Designing a nanobody against a Eubacteriales transposase family protein

How can a binder cover a patch of greasy side chains while also satisfying the charges and exposed backbone beside it? That is the problem posed by this site on a transposase family protein from Eubacteriales, shown here as what may be a single domain.

Target sequence: MFNFLEMFEKSLGLKEPWKVTKAQFIEENRSVHVYVEADKNAEYPCPECNKMCKRYDYEDKERTWRHADVMLYPCFVHCMMPTVKCEEHGINVTDAPWESINPLP

Starting nanobody sequence: QVQLVESGGGLVQAGGSLRLSCAASGANSNPYLMTWFRQAPGKEREFVAAVFRSGSNPTYLPSVKGRFTISRDNAKNTVYLQMSSLKPEDTAVYYCGGITEDDDDGLVLYMYWGQGTQVTVSS

Numbering runs sequentially along each chain, with no antibody scheme. Every structure and outcome here is computed, and no affinity has been measured.

The target offers nonpolar surface at Met1, Phe2, Phe4, Phe25, Met71, Leu72 and Tyr73, and opposite charges at Glu27 and Arg30. The starting nanobody meets target Phe25 with its CDR1 loop, the charged pair with CDR2, and the N-terminal segment with CDR3. Framework residues Phe37 and Phe47 rest on target Met71. Each mutant is built from the running best and compared with it. Below, residues belong to the binder unless marked as the target's.

1. What happens when Tyr110 in CDR3 is changed to Val? The edit is predicted to be neutral, so the starting design remains the running best. Both side chains pack against target Met1, which suggests that a small nonpolar group serves this contact about as well as an aromatic ring.

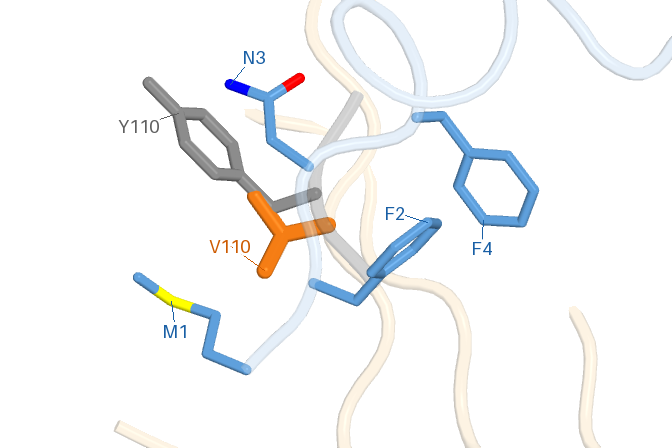
Tyr110 to Val near target Met1, Phe2, Asn3 and Phe4, with the old side chain gray, the new one orange and target residues blue, as in all close-ups. Here and below, any dashes link polar atoms that lie close in one sampled model; only those that persist from model to model count as bonds in the text.

2. How does Phe52 to Trp, in CDR2, fare? Predicted affinity increases, and this mutant becomes the running best. Phe lies against target Glu27 and Tyr73. Trp keeps those contacts and extends to target Phe25 and Ile26, so its larger ring probably covers nonpolar surface that Phe cannot reach.

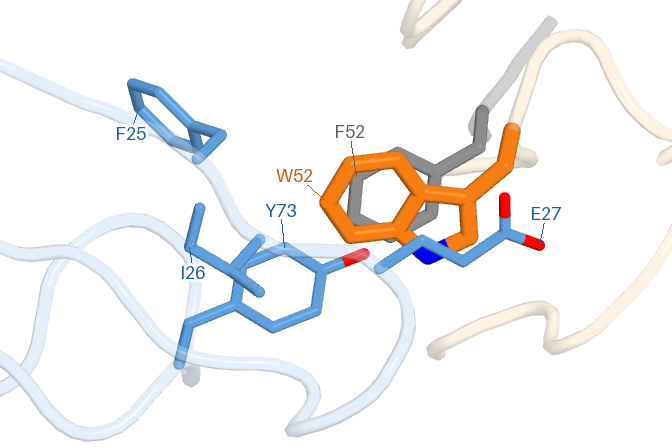
Phe52 to Trp, with target Phe25, Ile26, Glu27 and Tyr73.

3. What comes of combining Thr35 to Leu in CDR1 with Met111 to Leu and Tyr112 to Thr in CDR3? The mutant is level by the score and is not kept. Leu35 packs on target Met71, which Thr only grazes. Leu111 retains the backbone hydrogen bond to target Phe2 and the contact with target Phe4, but stops packing on Phe2, while Thr112 nearly loses target Met1. Gains and losses may cancel.

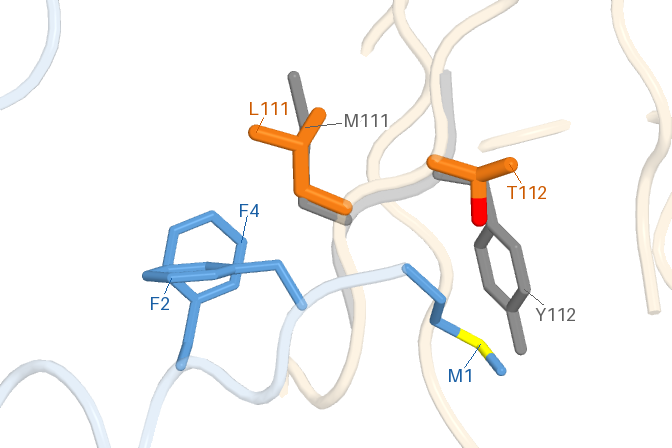
Met111 to Leu and Tyr112 to Thr, with target Met1, Phe2 and Phe4.

4. What is the effect of Ile99 to Leu in CDR3? It is predicted to diminish binding, so Ile stays. Ile touches target Phe4, Phe25 and Met71, whereas Leu misses Met71, and hydrogen bonds from CDR2 to target Glu27 and Arg30 also rearrange. Since the two side chains are isomers, the position of the branch seems to matter.

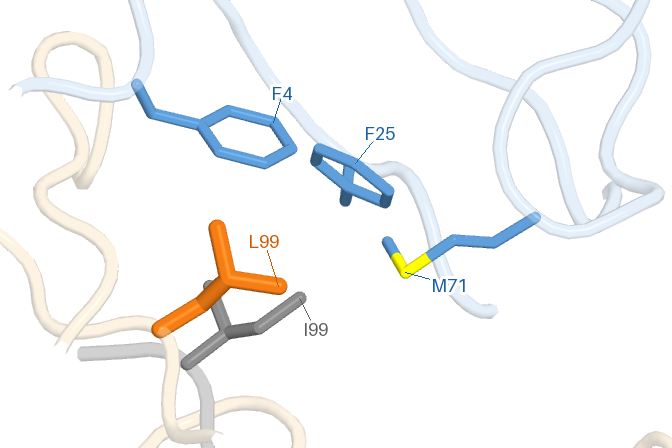
Ile99 to Leu, with target Phe4, Phe25 and Met71.

5. How does a mutant with Tyr32 to Trp in CDR1, plus Ile99 to Lys and Leu109 to Tyr in CDR3, compare? It is far inferior by the score and is dropped. All three original residues pack on target Phe25, and Leu109 also forms a backbone hydrogen bond with target Phe4. The mutant has no reliable modelled placement. A charge and bulkier rings may disrupt this nonpolar cluster, but no single edit can be blamed.

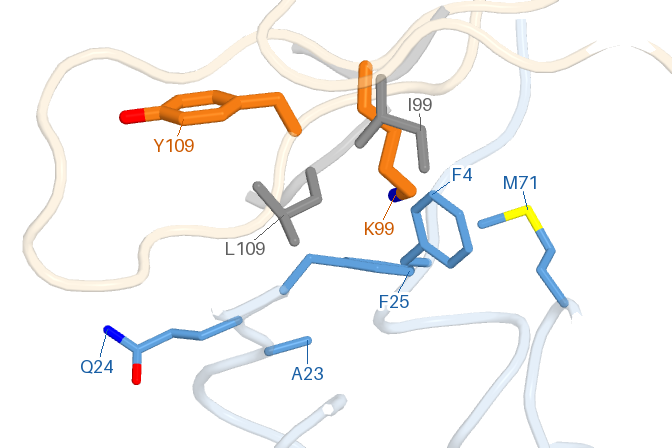
Leu109 to Tyr and Ile99 to Lys, laid onto the earlier design's pose, with target Phe4, Ala23, Gln24, Phe25 and Met71.

6. What does Ile99 to Pro do? Predicted affinity decreases, and the edit is discarded. The modelled complex is too uncertain to show new contacts. Pro is shorter than Ile and restricts the backbone, so it may fail to span target Phe4, Phe25 and Met71, or may distort the base of CDR3.

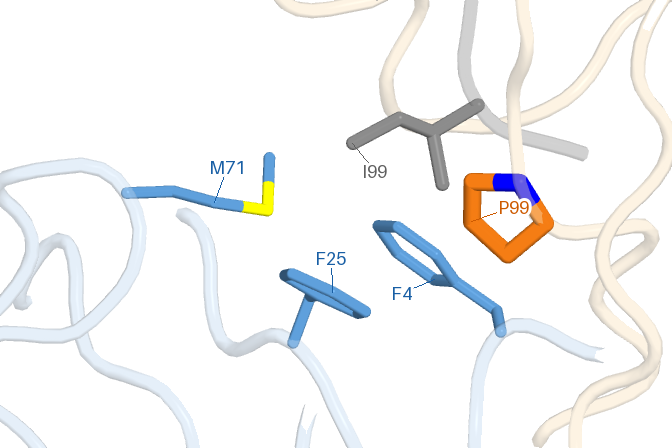
Ile99 to Pro, with target Phe4, Phe25 and Met71.

7. What follows from Thr59 to Tyr in CDR2, together with Ile99 to Val and Tyr110 to Val? The set is predicted to be strongly deleterious and is not adopted. In the running best, Thr59 packs on target Leu72 and Tyr73 and hydrogen bonds to the latter, but the mutant yields no dependable pose. Val110 alone is neutral in the starting design, so crowding at 59 or lost packing at 99 seems the likelier cause.

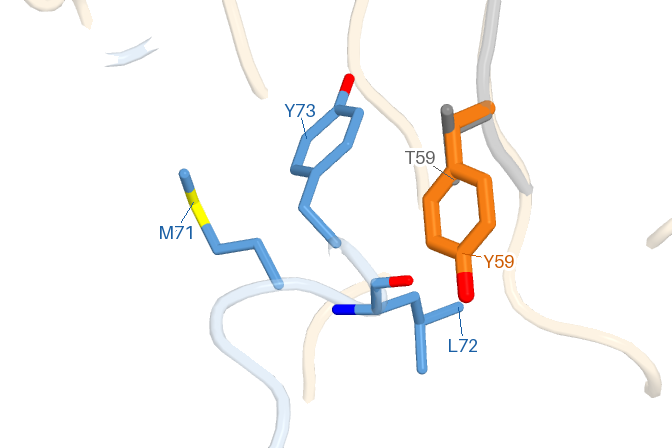
Thr59 to Tyr, laid onto the earlier design's pose, with target Met71, Leu72 and Tyr73.

8. What about Thr59 to His alone? Predicted affinity is about the same, and Thr is retained. His still packs on target Leu72 and Tyr73, trading the hydrogen bond to Tyr73 for one to the Leu72 backbone. Ser56 gains a bond to target Glu27. Position 59 apparently has room for a small polar ring.

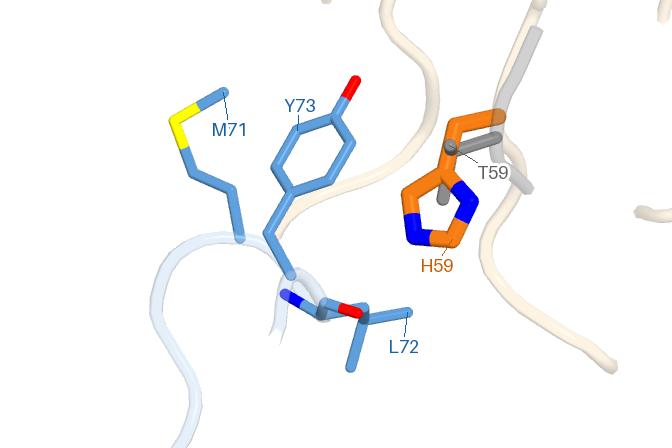
Thr59 to His, with target Met71, Leu72 and Tyr73.

9. How do Tyr32 to Trp, Asn57 to His in CDR2, and Ile99 to Leu perform together? They are predicted to diminish binding, and none is kept. Trp32 only brushes target Phe25. His57 holds target Arg30 and adds a backbone hydrogen bond to target Tyr73, but loses Asn's bond to target Glu27. Leu99 again misses target Met71 and, being unfavorable alone, may account for the decline.

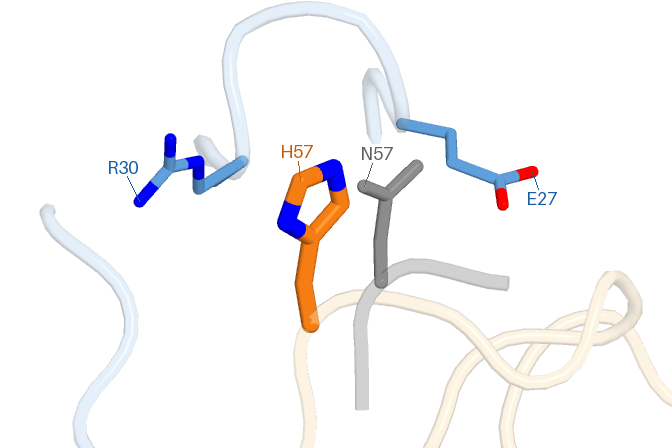
Asn57 to His, with target Glu27 and Arg30.

10. What results from pairing Trp52 to Phe with Asn57 to Gly? The mutant is inferior by the score, leaving the running best unchanged. Phe52 gives up target Phe25 and Ile26, undoing the second mutant's gain. Gly57 loses Asn's packing on target Arg30 and its bond to target Glu27, and reaches Arg30 only through a backbone hydrogen bond. Its own share of the loss is unclear.

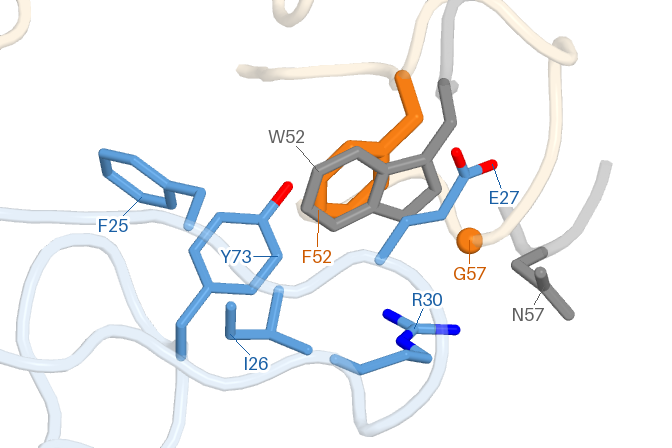
Trp52 to Phe and Asn57 to Gly, with target Phe25, Ile26, Glu27, Arg30 and Tyr73.

11. What results from pairing Thr35 to Tyr with Asn57 to Tyr? Predicted affinity increases greatly, and both edits enter the running best. Tyr35 packs on target Met71, which Thr hardly reaches. Tyr57 replaces Asn's hydrogen bonds to target Glu27 and Arg30 with packing against both, and its backbone bonds to target Tyr73. Leu33 and Ala50 gain contacts nearby, although a few others lapse. Aromatic rings can cover the carbon stems of charged side chains as well as methionine, which may explain the gain, but neither edit is tested alone.

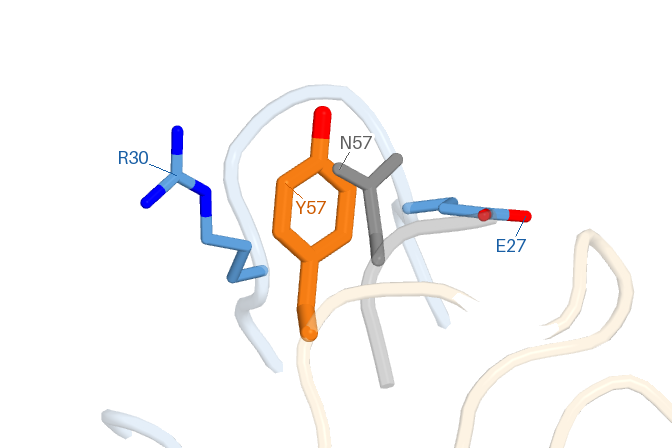
Asn57 to Tyr, with target Glu27 and Arg30.

12. How does Ser54 to Asp in CDR2 affect the design? The edit is predicted to be deleterious, so Ser stays. Ser54 hydrogen bonds to target Glu27, whereas Asp puts a negative charge beside that carboxylate, and Tyr57 loses its packing there too. Repulsion and the loss of a hydrogen bond donor are the likely causes.

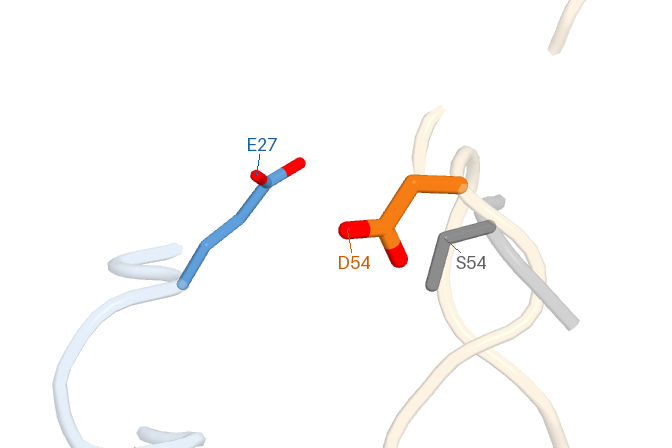
Ser54 to Asp, with target Glu27.

13. What happens with Leu33 to Glu and Tyr35 to Phe in CDR1, plus Leu107 to Ile in CDR3? Predicted affinity decreases sharply, and the mutant is set aside. In the running best, Leu33 lies on target Phe25 and Tyr73, Tyr35 on target Met71, and Leu107 on target Lys22. The mutant cannot be placed with confidence. Burying Glu between aromatic rings is a plausible cause, though the other edits may contribute.

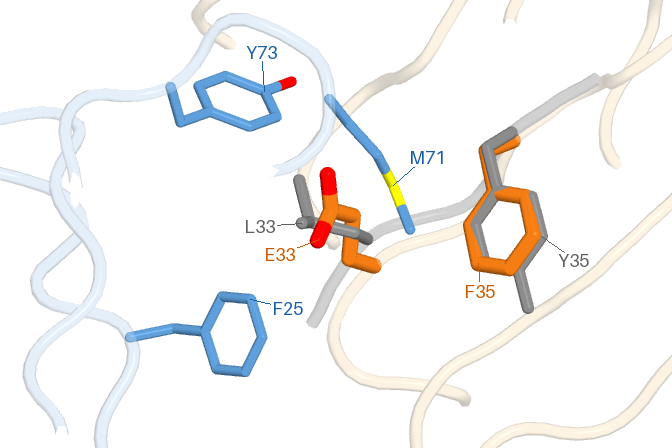
Leu33 to Glu and Tyr35 to Phe, with target Phe25, Met71 and Tyr73.

14. How does Trp52 to Phe fare alongside Tyr57 to Gly? The pair is predicted to diminish binding greatly and is not carried forward. Phe52 loses target Phe25, Ile26 and Arg30, along with a hydrogen bond to target Tyr73. Gly57 forms a backbone bond to target Arg30 but cannot replace the ring's packing. The same residues cost less in the tenth mutant, probably because this running best has more to lose.

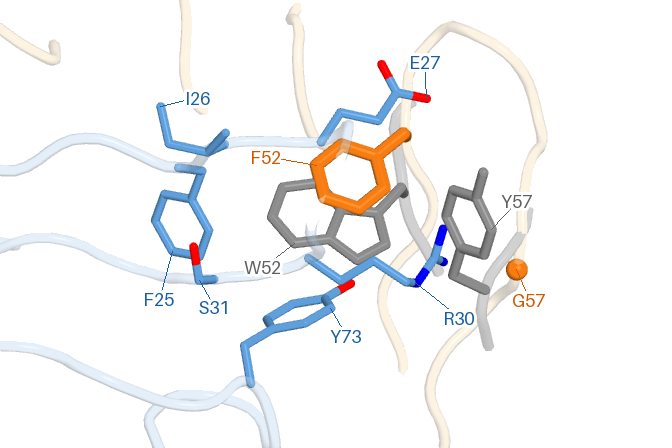
Trp52 to Phe and Tyr57 to Gly, with target Phe25, Ile26, Glu27, Arg30, Ser31 and Tyr73.

15. What comes of Tyr32 to Leu, Ala50 to Gly in CDR2, and Leu107 to Tyr? Together they are predicted to boost binding, and all three join the running best. Leu32 still packs on target Phe25, while Gly50 gives up most of Ala's contact with target Met71 and Tyr73. Tyr107 keeps target Lys22, adds target Gln24 and forms a backbone hydrogen bond with target Ala23. Leu109 also reaches target Gln24. This closer fit along the strand may outweigh the backbone bonds lost around CDR2, though the edits cannot be credited separately.

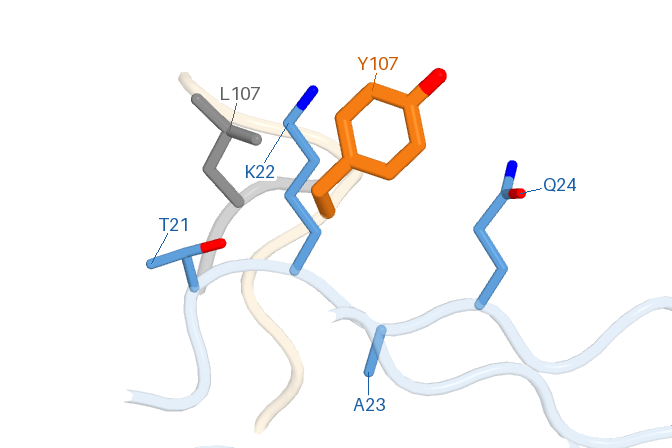
Leu107 to Tyr, with target Thr21, Lys22, Ala23 and Gln24.

16. What is the effect of Val108 to Leu with Met111 to Gly, both in CDR3? The combination is predicted to be deleterious and is left behind. Val108 only skims target Asn3 and Leu5, and Leu makes no lasting contact. Gly111 keeps the backbone bond to target Phe2 but loses Met's packing on target Phe4, Met7 and Met71, which looks like the larger sacrifice.

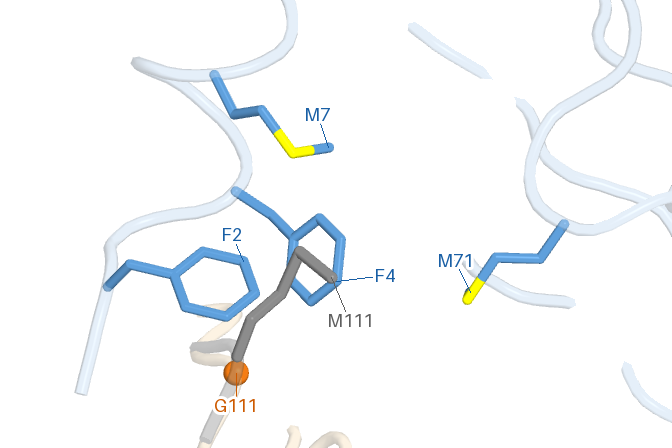
Met111 to Gly, with target Phe2, Phe4, Met7 and Met71.

17. How do Ser54 to Asn, Tyr107 to Trp and Met111 to Val compare with the running best? The mutant is much inferior by the score and is dropped. Asn54 loses the bond to target Glu27, and Val111 falls short of target Met7 and Met71. Trp107 spreads over target Lys22, Ala23, Gln24 and the target's own Tyr35, but its backbone bond to Ala23 passes to Val108. Leu109 stops packing on target Phe4, Ala23 and Gln24. The loop seems to shift, and the cause cannot be pinned on one edit.

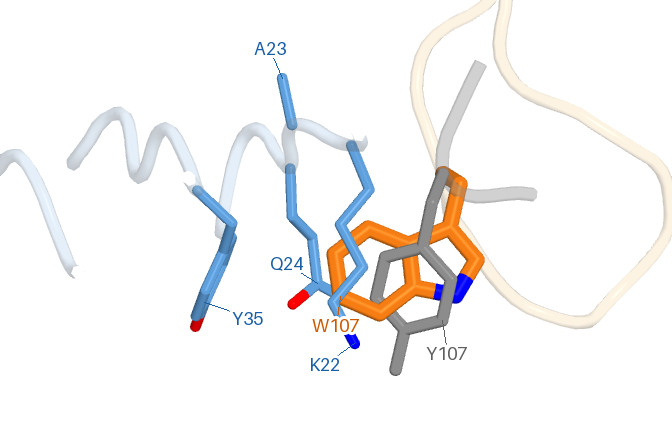
Tyr107 to Trp, with target Lys22, Ala23, Gln24 and Tyr35.

18. What does Met111 to Gly do by itself? Predicted affinity decreases, so Met remains. The backbone bond to target Phe2 survives, while packing on target Phe4, Met7 and Met71 disappears. Ile99 gains contact with target Phe4, apparently without making up the loss. This edit could therefore explain the sixteenth mutant's result on its own.

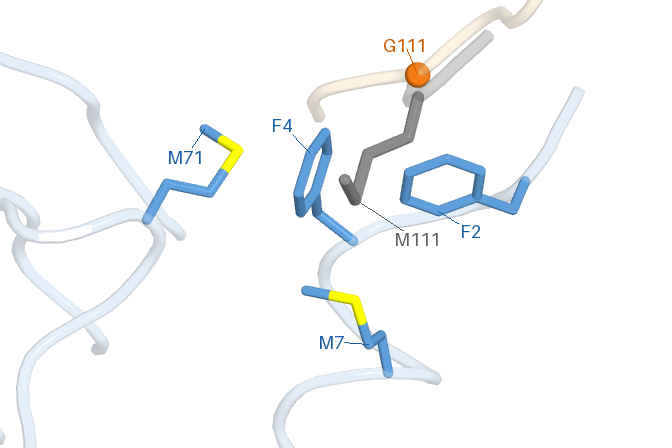
Met111 to Gly as a single edit, with target Phe2, Phe4, Met7 and Met71.

19. What happens when Gly106 in CDR3 is changed to Pro? The edit is predicted to be beneficial, and the mutant becomes the running best. Both residues make only glancing contact with target Ala23, so contacts do not explain the result. Pro may stiffen the loop in a shape suited to the target.

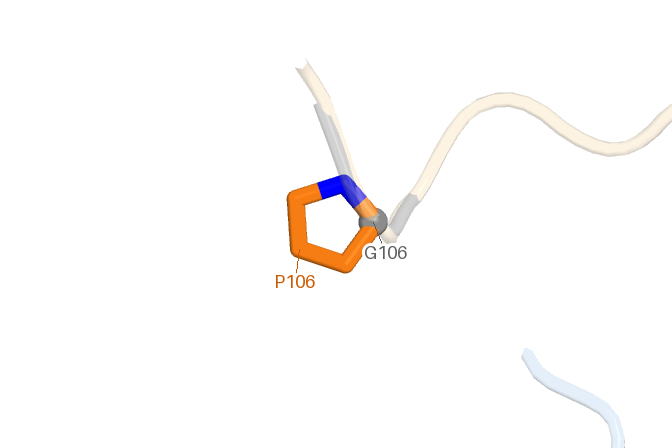
Gly106 to Pro, with no target residue close enough to be drawn.

That mutant is the best design overall, far superior to the start by the score and with a confidently modelled interface. It carries Tyr32 to Leu, Thr35 to Tyr, Ala50 to Gly, Phe52 to Trp, Asn57 to Tyr, Gly106 to Pro and Leu107 to Tyr.

Final nanobody sequence: QVQLVESGGGLVQAGGSLRLSCAASGANSNPLLMYWFRQAPGKEREFVAGVWRSGSYPTYLPSVKGRFTISRDNAKNTVYLQMSSLKPEDTAVYYCGGITEDDDDPYVLYMYWGQGTQVTVSS

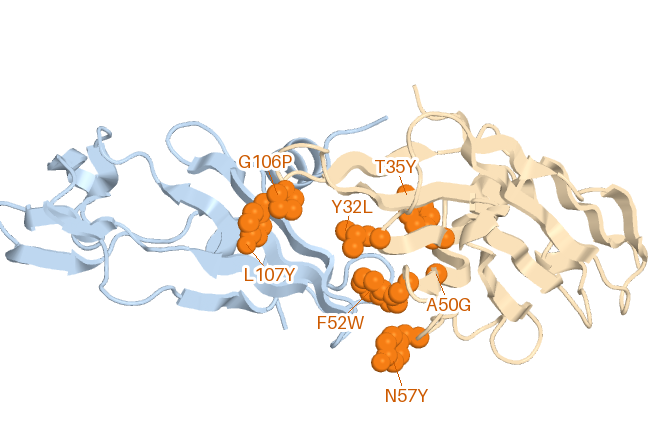
The whole final complex, with the target pale blue, the binder pale orange and side chains that differ from the start as orange spheres.

What does this target want from a binder? The predictions favor broad nonpolar cover of target Phe25, Met71 and Tyr73, supplied by Leu33, Tyr35, Trp52 and Ile99, with framework Phe37 and Phe47 alongside. At target Glu27 and Arg30, they favor aromatic packing from Trp52 and Tyr57, plus a small hydrogen bond donor at 54. Thr or His serves at 59.

In CDR3, the predictions favor backbone hydrogen bonds from Tyr107, Leu109 and Met111 to target Ala23, Phe4 and Phe2, respectively, supported by side-chain packing. Position 111 needs a sizeable nonpolar group and Pro is preferred at 106, while 110 tolerates Val. Support for Trp52, Ser54, Ile99, Pro106 and Met111 comes from single edits, whereas Leu32, Tyr35, Gly50, Tyr57 and Tyr107 are favored only as parts of combinations.

The predictions argue against a negative charge beside target Glu27, shrinking Trp52, replacing Ile99 with Leu or Pro, and stripping the side chain from 111. Less directly, they also disfavor Gly at 57 and charged residues at 33 or 99, within the nonpolar center of the interface.